The target was the NTP pyrophosphohydrolase MazG putative catalytic core domain-containing protein from Bacillota.

Target sequence: MEKKLEQLDEWFEKQIAFCAEEQRKLLDDDRNDEANFEKIRANVYDIFRTILSVAVKIGKGDTDAIKEFFHKKTEQIPANWVSSYDKAKAHGDIEQMQIENIKLETIQEIKLKFSEIWEEKR

Starting minibinder sequence: SPEMFKKVEELFERTKDMPAAEAFEAWHNFGKDERDKMSEEERKEVLEQLIFRLVEMEEKEEEEAAQ

All structures and effects described here came from computational prediction, and binding was never measured.

Trial 1 introduced R35K+K44T into the starting binder. R35 had rested against target A42 and formed a salt bridge with target D46, while K44 had no lasting partner. The modelled interface deteriorated sharply. The variant could not be placed reliably on the target, so its contacts were unreadable. Lysine keeps the charge of arginine but may have lacked the reach and hydrogen-bonding geometry that D46 required, although K44T could also have contributed.

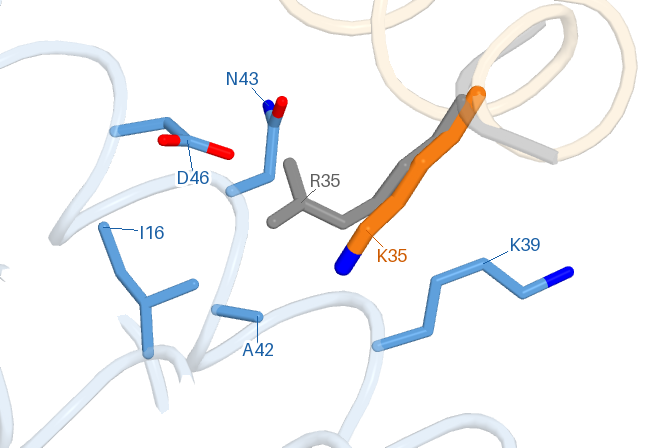
R35K, overlaid on the earlier pose, with the old side chain in gray, the new one in orange, and target residues including A42 and D46 in blue. The close-ups each come from a single predicted structure, whose polar contacts are dashed; the discussion ignores those that don't recur across predictions.

Trial 2 made the single mutation K32L in the binder's second helix, where the lysine had lain against target K39, I40 and N43. Predicted binding was greatly improved, and the variant became the current lead. Leucine kept the same neighbours, and binder R35 gained contacts with target K39 and N43. Leucine probably suited I40 and the hydrocarbon stem of K39 while removing a positive charge from beside another.

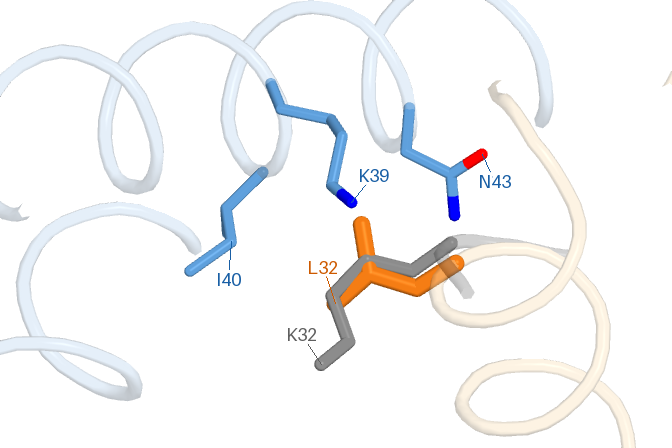
K32L with target K39, I40 and N43.

In trial 3, H28F+E48A replaced a histidine that touched target I47 and W81 and a glutamate that paired with target K57. The combination was predicted to be advantageous and was carried forward. F28 nestled among target N43, V44, I47, W81 and K103, with a backbone hydrogen bond to N43, whereas A48 only grazed target T50. Better filling of a largely nonpolar pocket may have outweighed the lost salt bridge, but the two effects were not separated.

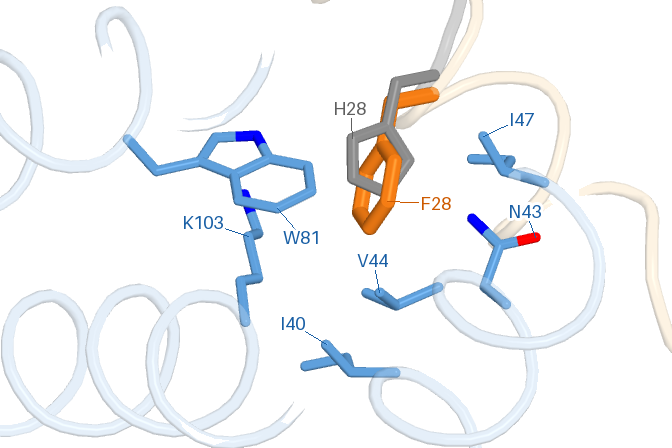
H28F among target N43, V44, I47, W81 and K103.

Trial 4 tested R35E+E40M. Binder R35 had contacted target K39 and A42 and paired with D46; binder E40 had sat near the like-charged target E13. Predicted binding was reduced. E35 retained only K39, M40 found no stable partner, and binder D36 lost its salt bridge to target K39. Turning the partner of D46 into another acid plausibly cost more than any relief of repulsion near E13.

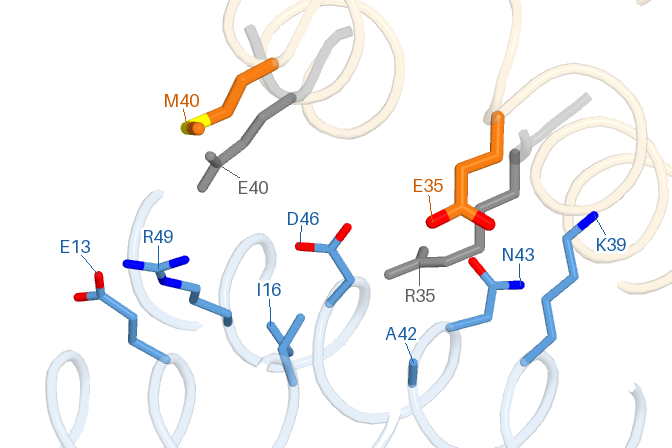
R35E+E40M with target residues including E13, K39, A42 and D46.

Trial 5 combined E25L+R35W, replacing the same arginine and a glutamate that touched target N80 and hydrogen-bonded to target W81. The pair was predicted to be severely damaging. L25 stayed against N80 and W35 against K39 and A42, but both the hydrogen bond and the D46 salt bridge disappeared. Nonpolar contact apparently could not stand in for these polar links.

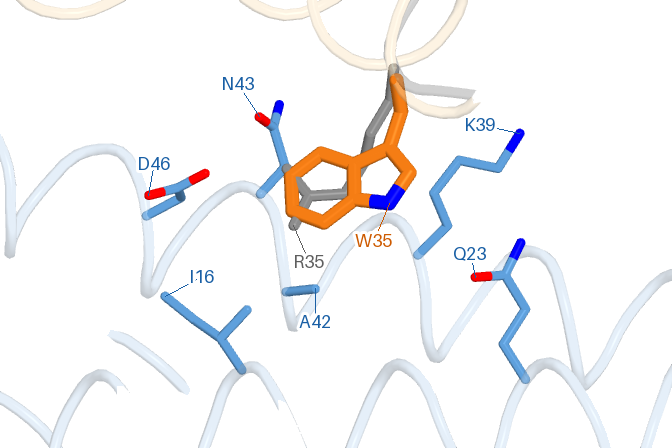
R35W beside target K39, A42 and D46.

Trial 6, F28W+L32Y, enlarged the phenylalanine in the pocket by target I47 and W81 and the leucine against target K39, I40 and N43. The modelled interface deteriorated. W28 additionally reached I40 but lost the backbone hydrogen bond to N43, and Y32 no longer touched N43. Larger rings one helical turn apart may have crowded this surface.

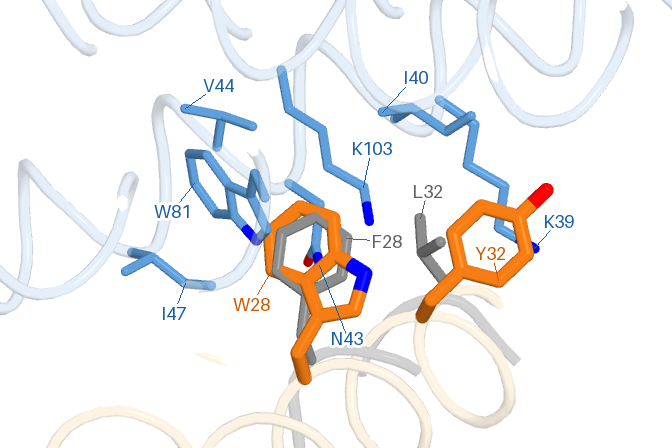
F28W+L32Y with target K39, I40, N43, I47 and W81.

Trial 7 brought in A21L+V55A. Binder A21 had only brushed target N80, and V55 had leaned on target F69. Predicted binding was essentially unchanged, so the current lead stayed. L21 reached target Q76 and made a backbone hydrogen bond to N80, while A55 still touched F69. Either both positions were permissive about size, or a gain offset a loss.

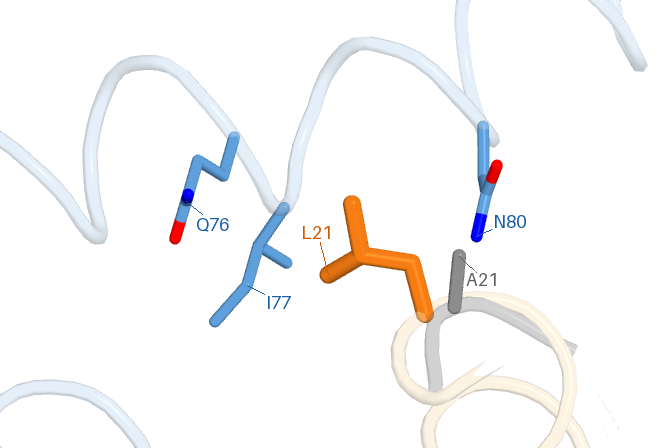
A21L near target Q76, I77 and N80.

Trial 8 made G31T+A48L at two small binder residues, which had scarcely reached target N43 and T50, respectively. Predicted binding was improved, and this variant became the current lead. T31 hydrogen-bonded to N43, L48 settled against T50, and binder F52 gained contact with target K57. Both mutations appeared to occupy unused space, and replacing glycine may also have steadied the helix; neither could be credited alone.

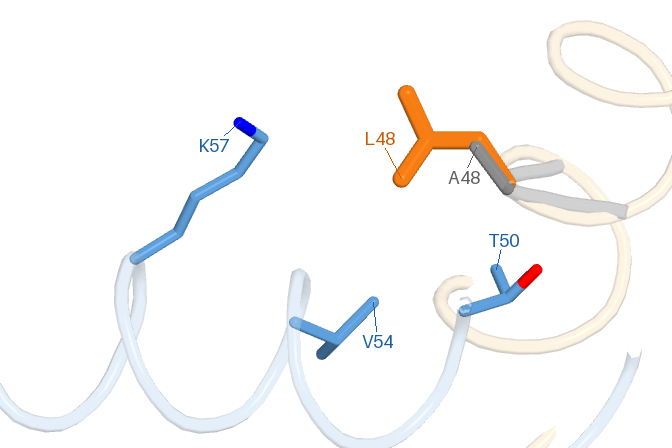
A48L with target T50, V54 and K57.

In trial 9, F28L+T31L replaced the ring in the target's I47 and W81 pocket and the threonine bonded to target N43. The pair was predicted to be tolerated, without displacing the current lead. L28 kept only I47 and W81, and L31 traded its hydrogen bond for contact with I47. The second leucine may have made up for the smaller side chain at 28, helped by new polar links such as a salt bridge from binder E25 to target K103.

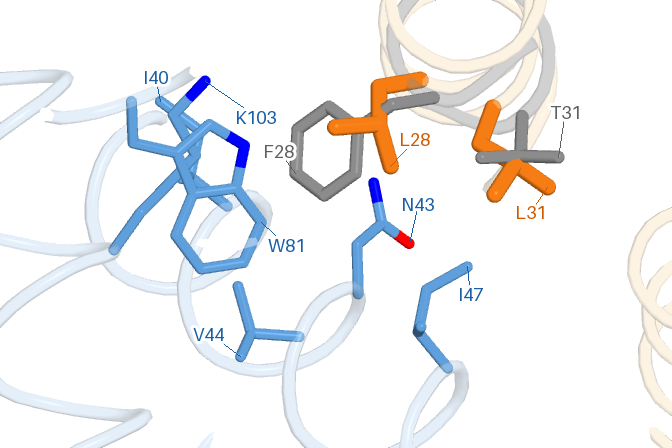
F28L+T31L with target N43, V44, I47 and W81.

Trial 10 applied K44E+E58A to the binder's third helix. K44 had been close to the similarly charged target R49, and E58 had formed a salt bridge with target K73. The mutations were predicted to be damaging. E44 made only glancing contact with R49, and A58 had no consistent partner. The charge reversal thus produced no new ion pair, which probably left the loss at K73 uncompensated.

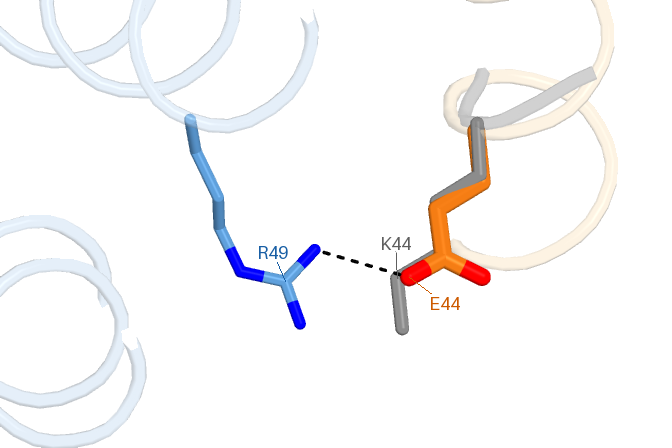
K44E near target R49.

Trial 11 examined A21S+L47M. In the current lead, A21 made a backbone hydrogen bond to target N80, and L47 lay against target D46 and T50. The modelled interface neither improved nor deteriorated appreciably. S21 preserved the backbone bond, and M47 kept T50 while exchanging D46 for target I47. Methionine seemed to supply comparable nonpolar bulk.

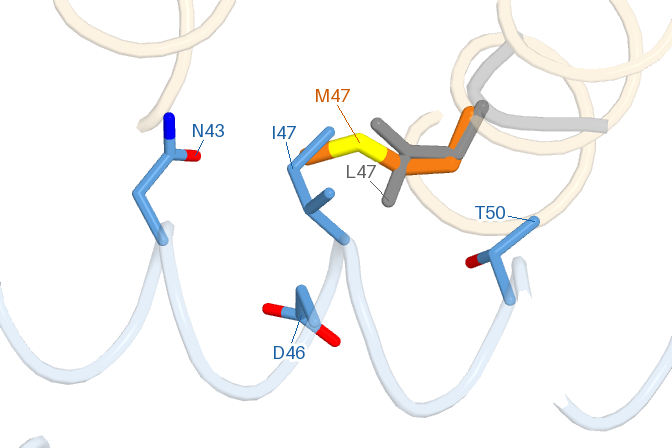
L47M with target D46, I47 and T50.

Trial 12, L32M+D36H, altered the leucine against target K39, I40 and N43 and the aspartate that paired with K39. Predicted binding was about the same. M32 reproduced the leucine's contacts, while H36 had no regular partner. The result suggested that another uncharged side chain could serve at 32 and that the D36 salt bridge was dispensable in this setting.

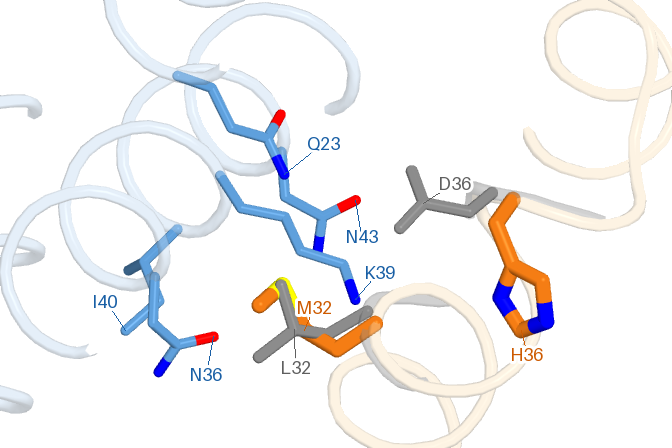
L32M+D36H with target residues including K39, I40 and N43.

Trial 13 changed one residue, F28N, where the ring had touched target N43, V44, I47, W81 and K103. Predicted binding was reduced. The asparagine retained only I47, and binder L32 lost its backbone hydrogen bond to target K39. With no accompanying mutation, this gave direct evidence that position 28 mattered, probably because a small polar side chain left the pocket underfilled.

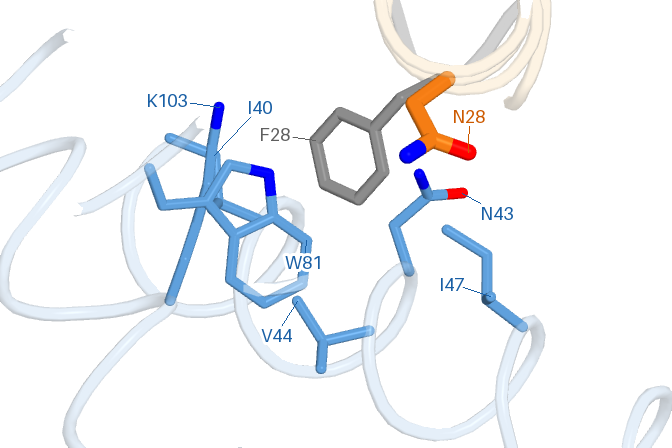
F28N among target N43, V44, I47, W81 and K103.

Trial 14 paired L32K+E58D, restoring the original lysine in place of the leucine by target K39, I40 and N43 and shortening the glutamate bridged to target K73. The modelled interface deteriorated greatly. K32 lost the leucine's contacts and placed its charge near K39, and binder F28 slipped away from target V44. D58 kept the salt bridge and added a hydrogen bond to target Q76. Given trial 2, the lysine was the likelier cause.

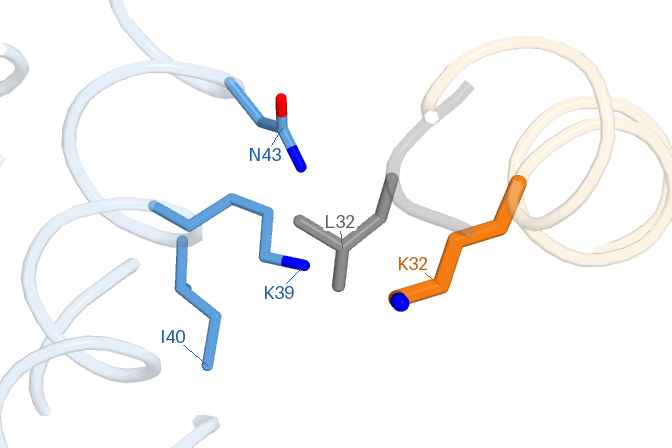
L32K with target K39, I40 and N43.

Trial 15 tested L32H+F52Y, changing that leucine again along with a phenylalanine that lay over target V54 and K57. These mutations were predicted to be tolerated, with no clear gain. H32 held K39 and I40 and gave up N43 while hydrogen-bonding to target N36; Y52 kept only V54. Histidine, usually neutral, presumably avoided the repulsion that lysine brought.

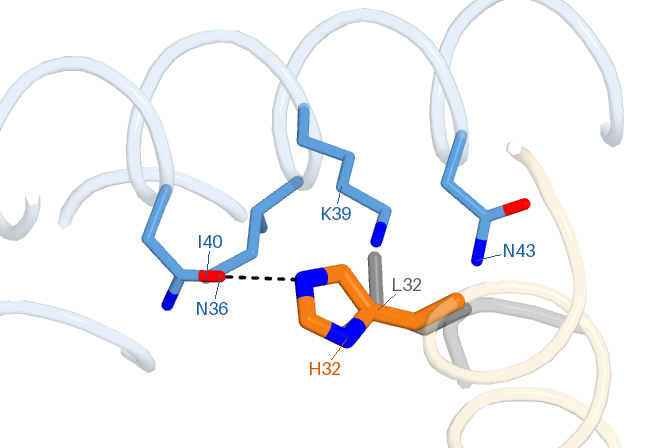
L32H with target N36, K39, I40 and N43.

In trial 16, A21M+E25K replaced the alanine whose backbone bonded to target N80 and the glutamate that contacted target N80 and W81. Predicted binding showed no real change. M21 kept the backbone bond and reached target Q76 and I77, while K25 hydrogen-bonded to target S84 instead. The new contacts may have balanced those lost, and the bond to W81 did not appear essential.

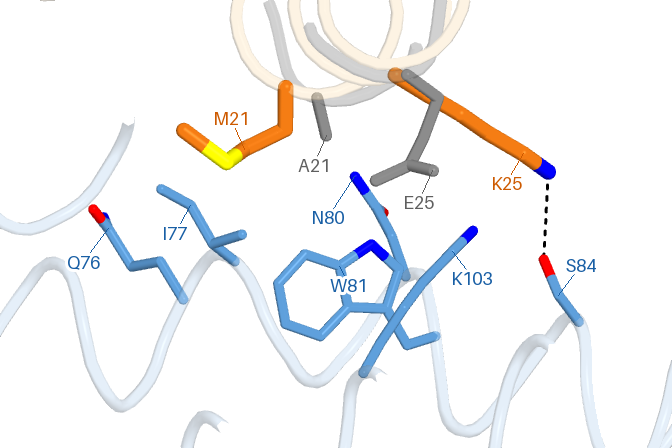
A21M+E25K with target Q76, I77, N80, W81 and S84.

Trial 17 introduced F24W+L47G. Binder F24 had touched target I47 and I77, and binder L47 had covered target D46 and T50. The combination was predicted to be highly damaging. W24 kept both isoleucine contacts, but G47 hardly reached T50, and binder I51 lost T50 as well. Glycine probably left a gap and loosened the third helix, though strain from the larger ring at 24 could not be excluded.

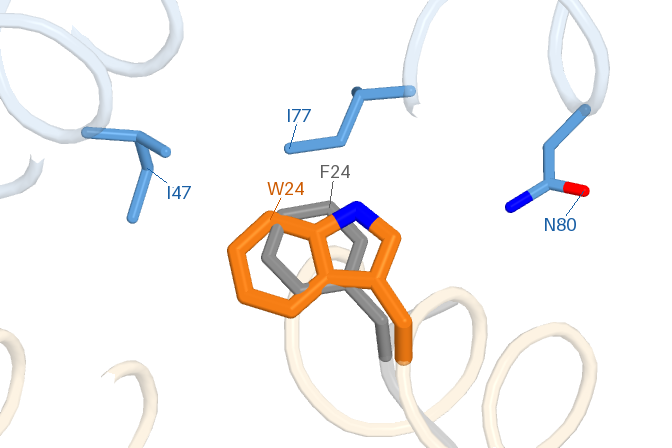
F24W with target I47, I77 and N80.

Trial 18, F28Y+L32H, revisited the phenylalanine in the target's I47 and W81 pocket and the leucine beside target K39 and I40. Predicted binding was reduced. Y28 kept the ring's nonpolar contacts, but a hydrogen bond to the backbone of target I40 replaced the one to N43. H32 behaved as in trial 15, where it had been tolerated. This pointed tentatively to the tyrosine, whose hydroxyl may have been costly to bury, although the contacts showed no obvious defect.

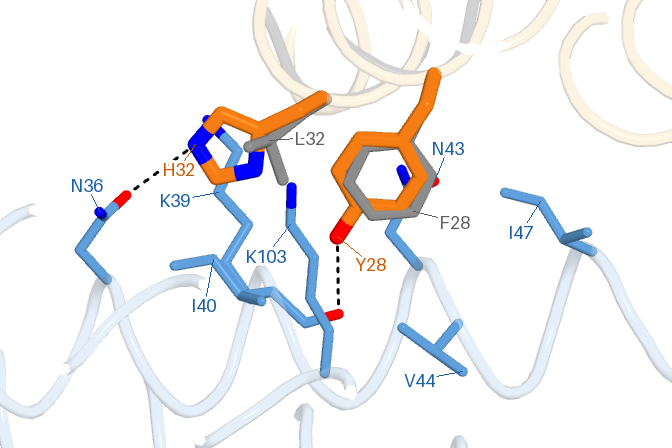
F28Y+L32H with target N36, K39, I40, N43 and I47.

Trial 19 made E25D+R43M, at the glutamate contacting target N80 and W81 and at binder R43, which had formed a salt bridge with target D46. Predicted binding was effectively unchanged. D25 hydrogen-bonded to N80 instead of W81, and M43 only skimmed target N43 and D46. Binder R35 remained available to D46, which may explain why this arginine could be spared.

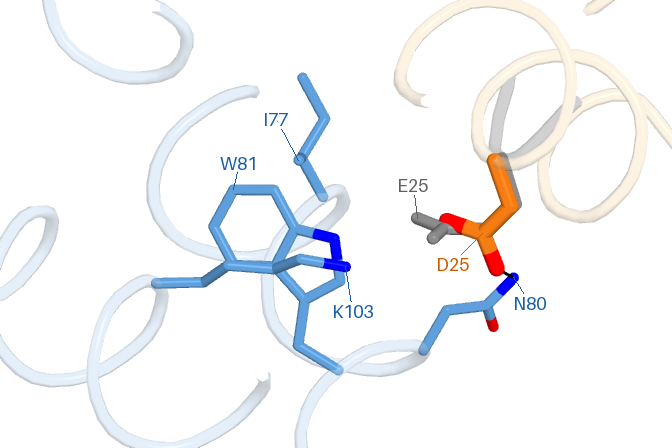
E25D with target N80, W81 and K103.

The best design overall was the one from trial 8. It differed from the start by H28F+G31T+K32L+E48L, had a confidently modelled interface, and was predicted to bind far better.

Final minibinder sequence: SPEMFKKVEELFERTKDMPAAEAFEAWFNFTLDERDKMSEEERKEVLLQLIFRLVEMEEKEEEEAAQ

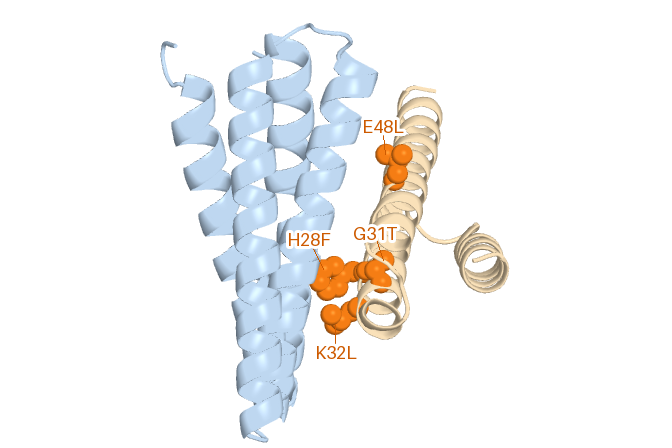
The final complex, with the target in pale blue, the binder in pale orange and the side chains that differ from the start as orange spheres.

The predictions favored a binder whose second and third helices laid mostly nonpolar side chains against the target's helices, supported by selected salt bridges. The clearest preferences were at binder positions 32 and 28. Position 32, against target K39 and I40, favored an uncharged residue: leucine, with methionine or histidine tolerated. Position 28, in the pocket of target V44, I47 and W81, favored phenylalanine, with leucine tolerated alongside L31.

The remaining evidence came from paired mutations and was less certain. It favored threonine at binder position 31 for target N43, leucine or methionine at 47 and leucine at 48 around target T50, arginine at 35 for target D46, and an acid at 58 for target K73. Binder F24, against target I47 and I77, and I51 and F52, against target V54, completed the nonpolar face. Binder positions 21, 25, 36, 43 and 55 accepted at least some substitutions.

The predictions argued most directly against lysine at binder position 32 and a small polar residue at 28. They also cautioned against rings larger than phenylalanine at 28, glycine at 47, and replacing R35, since every variant without that arginine was predicted to bind less well.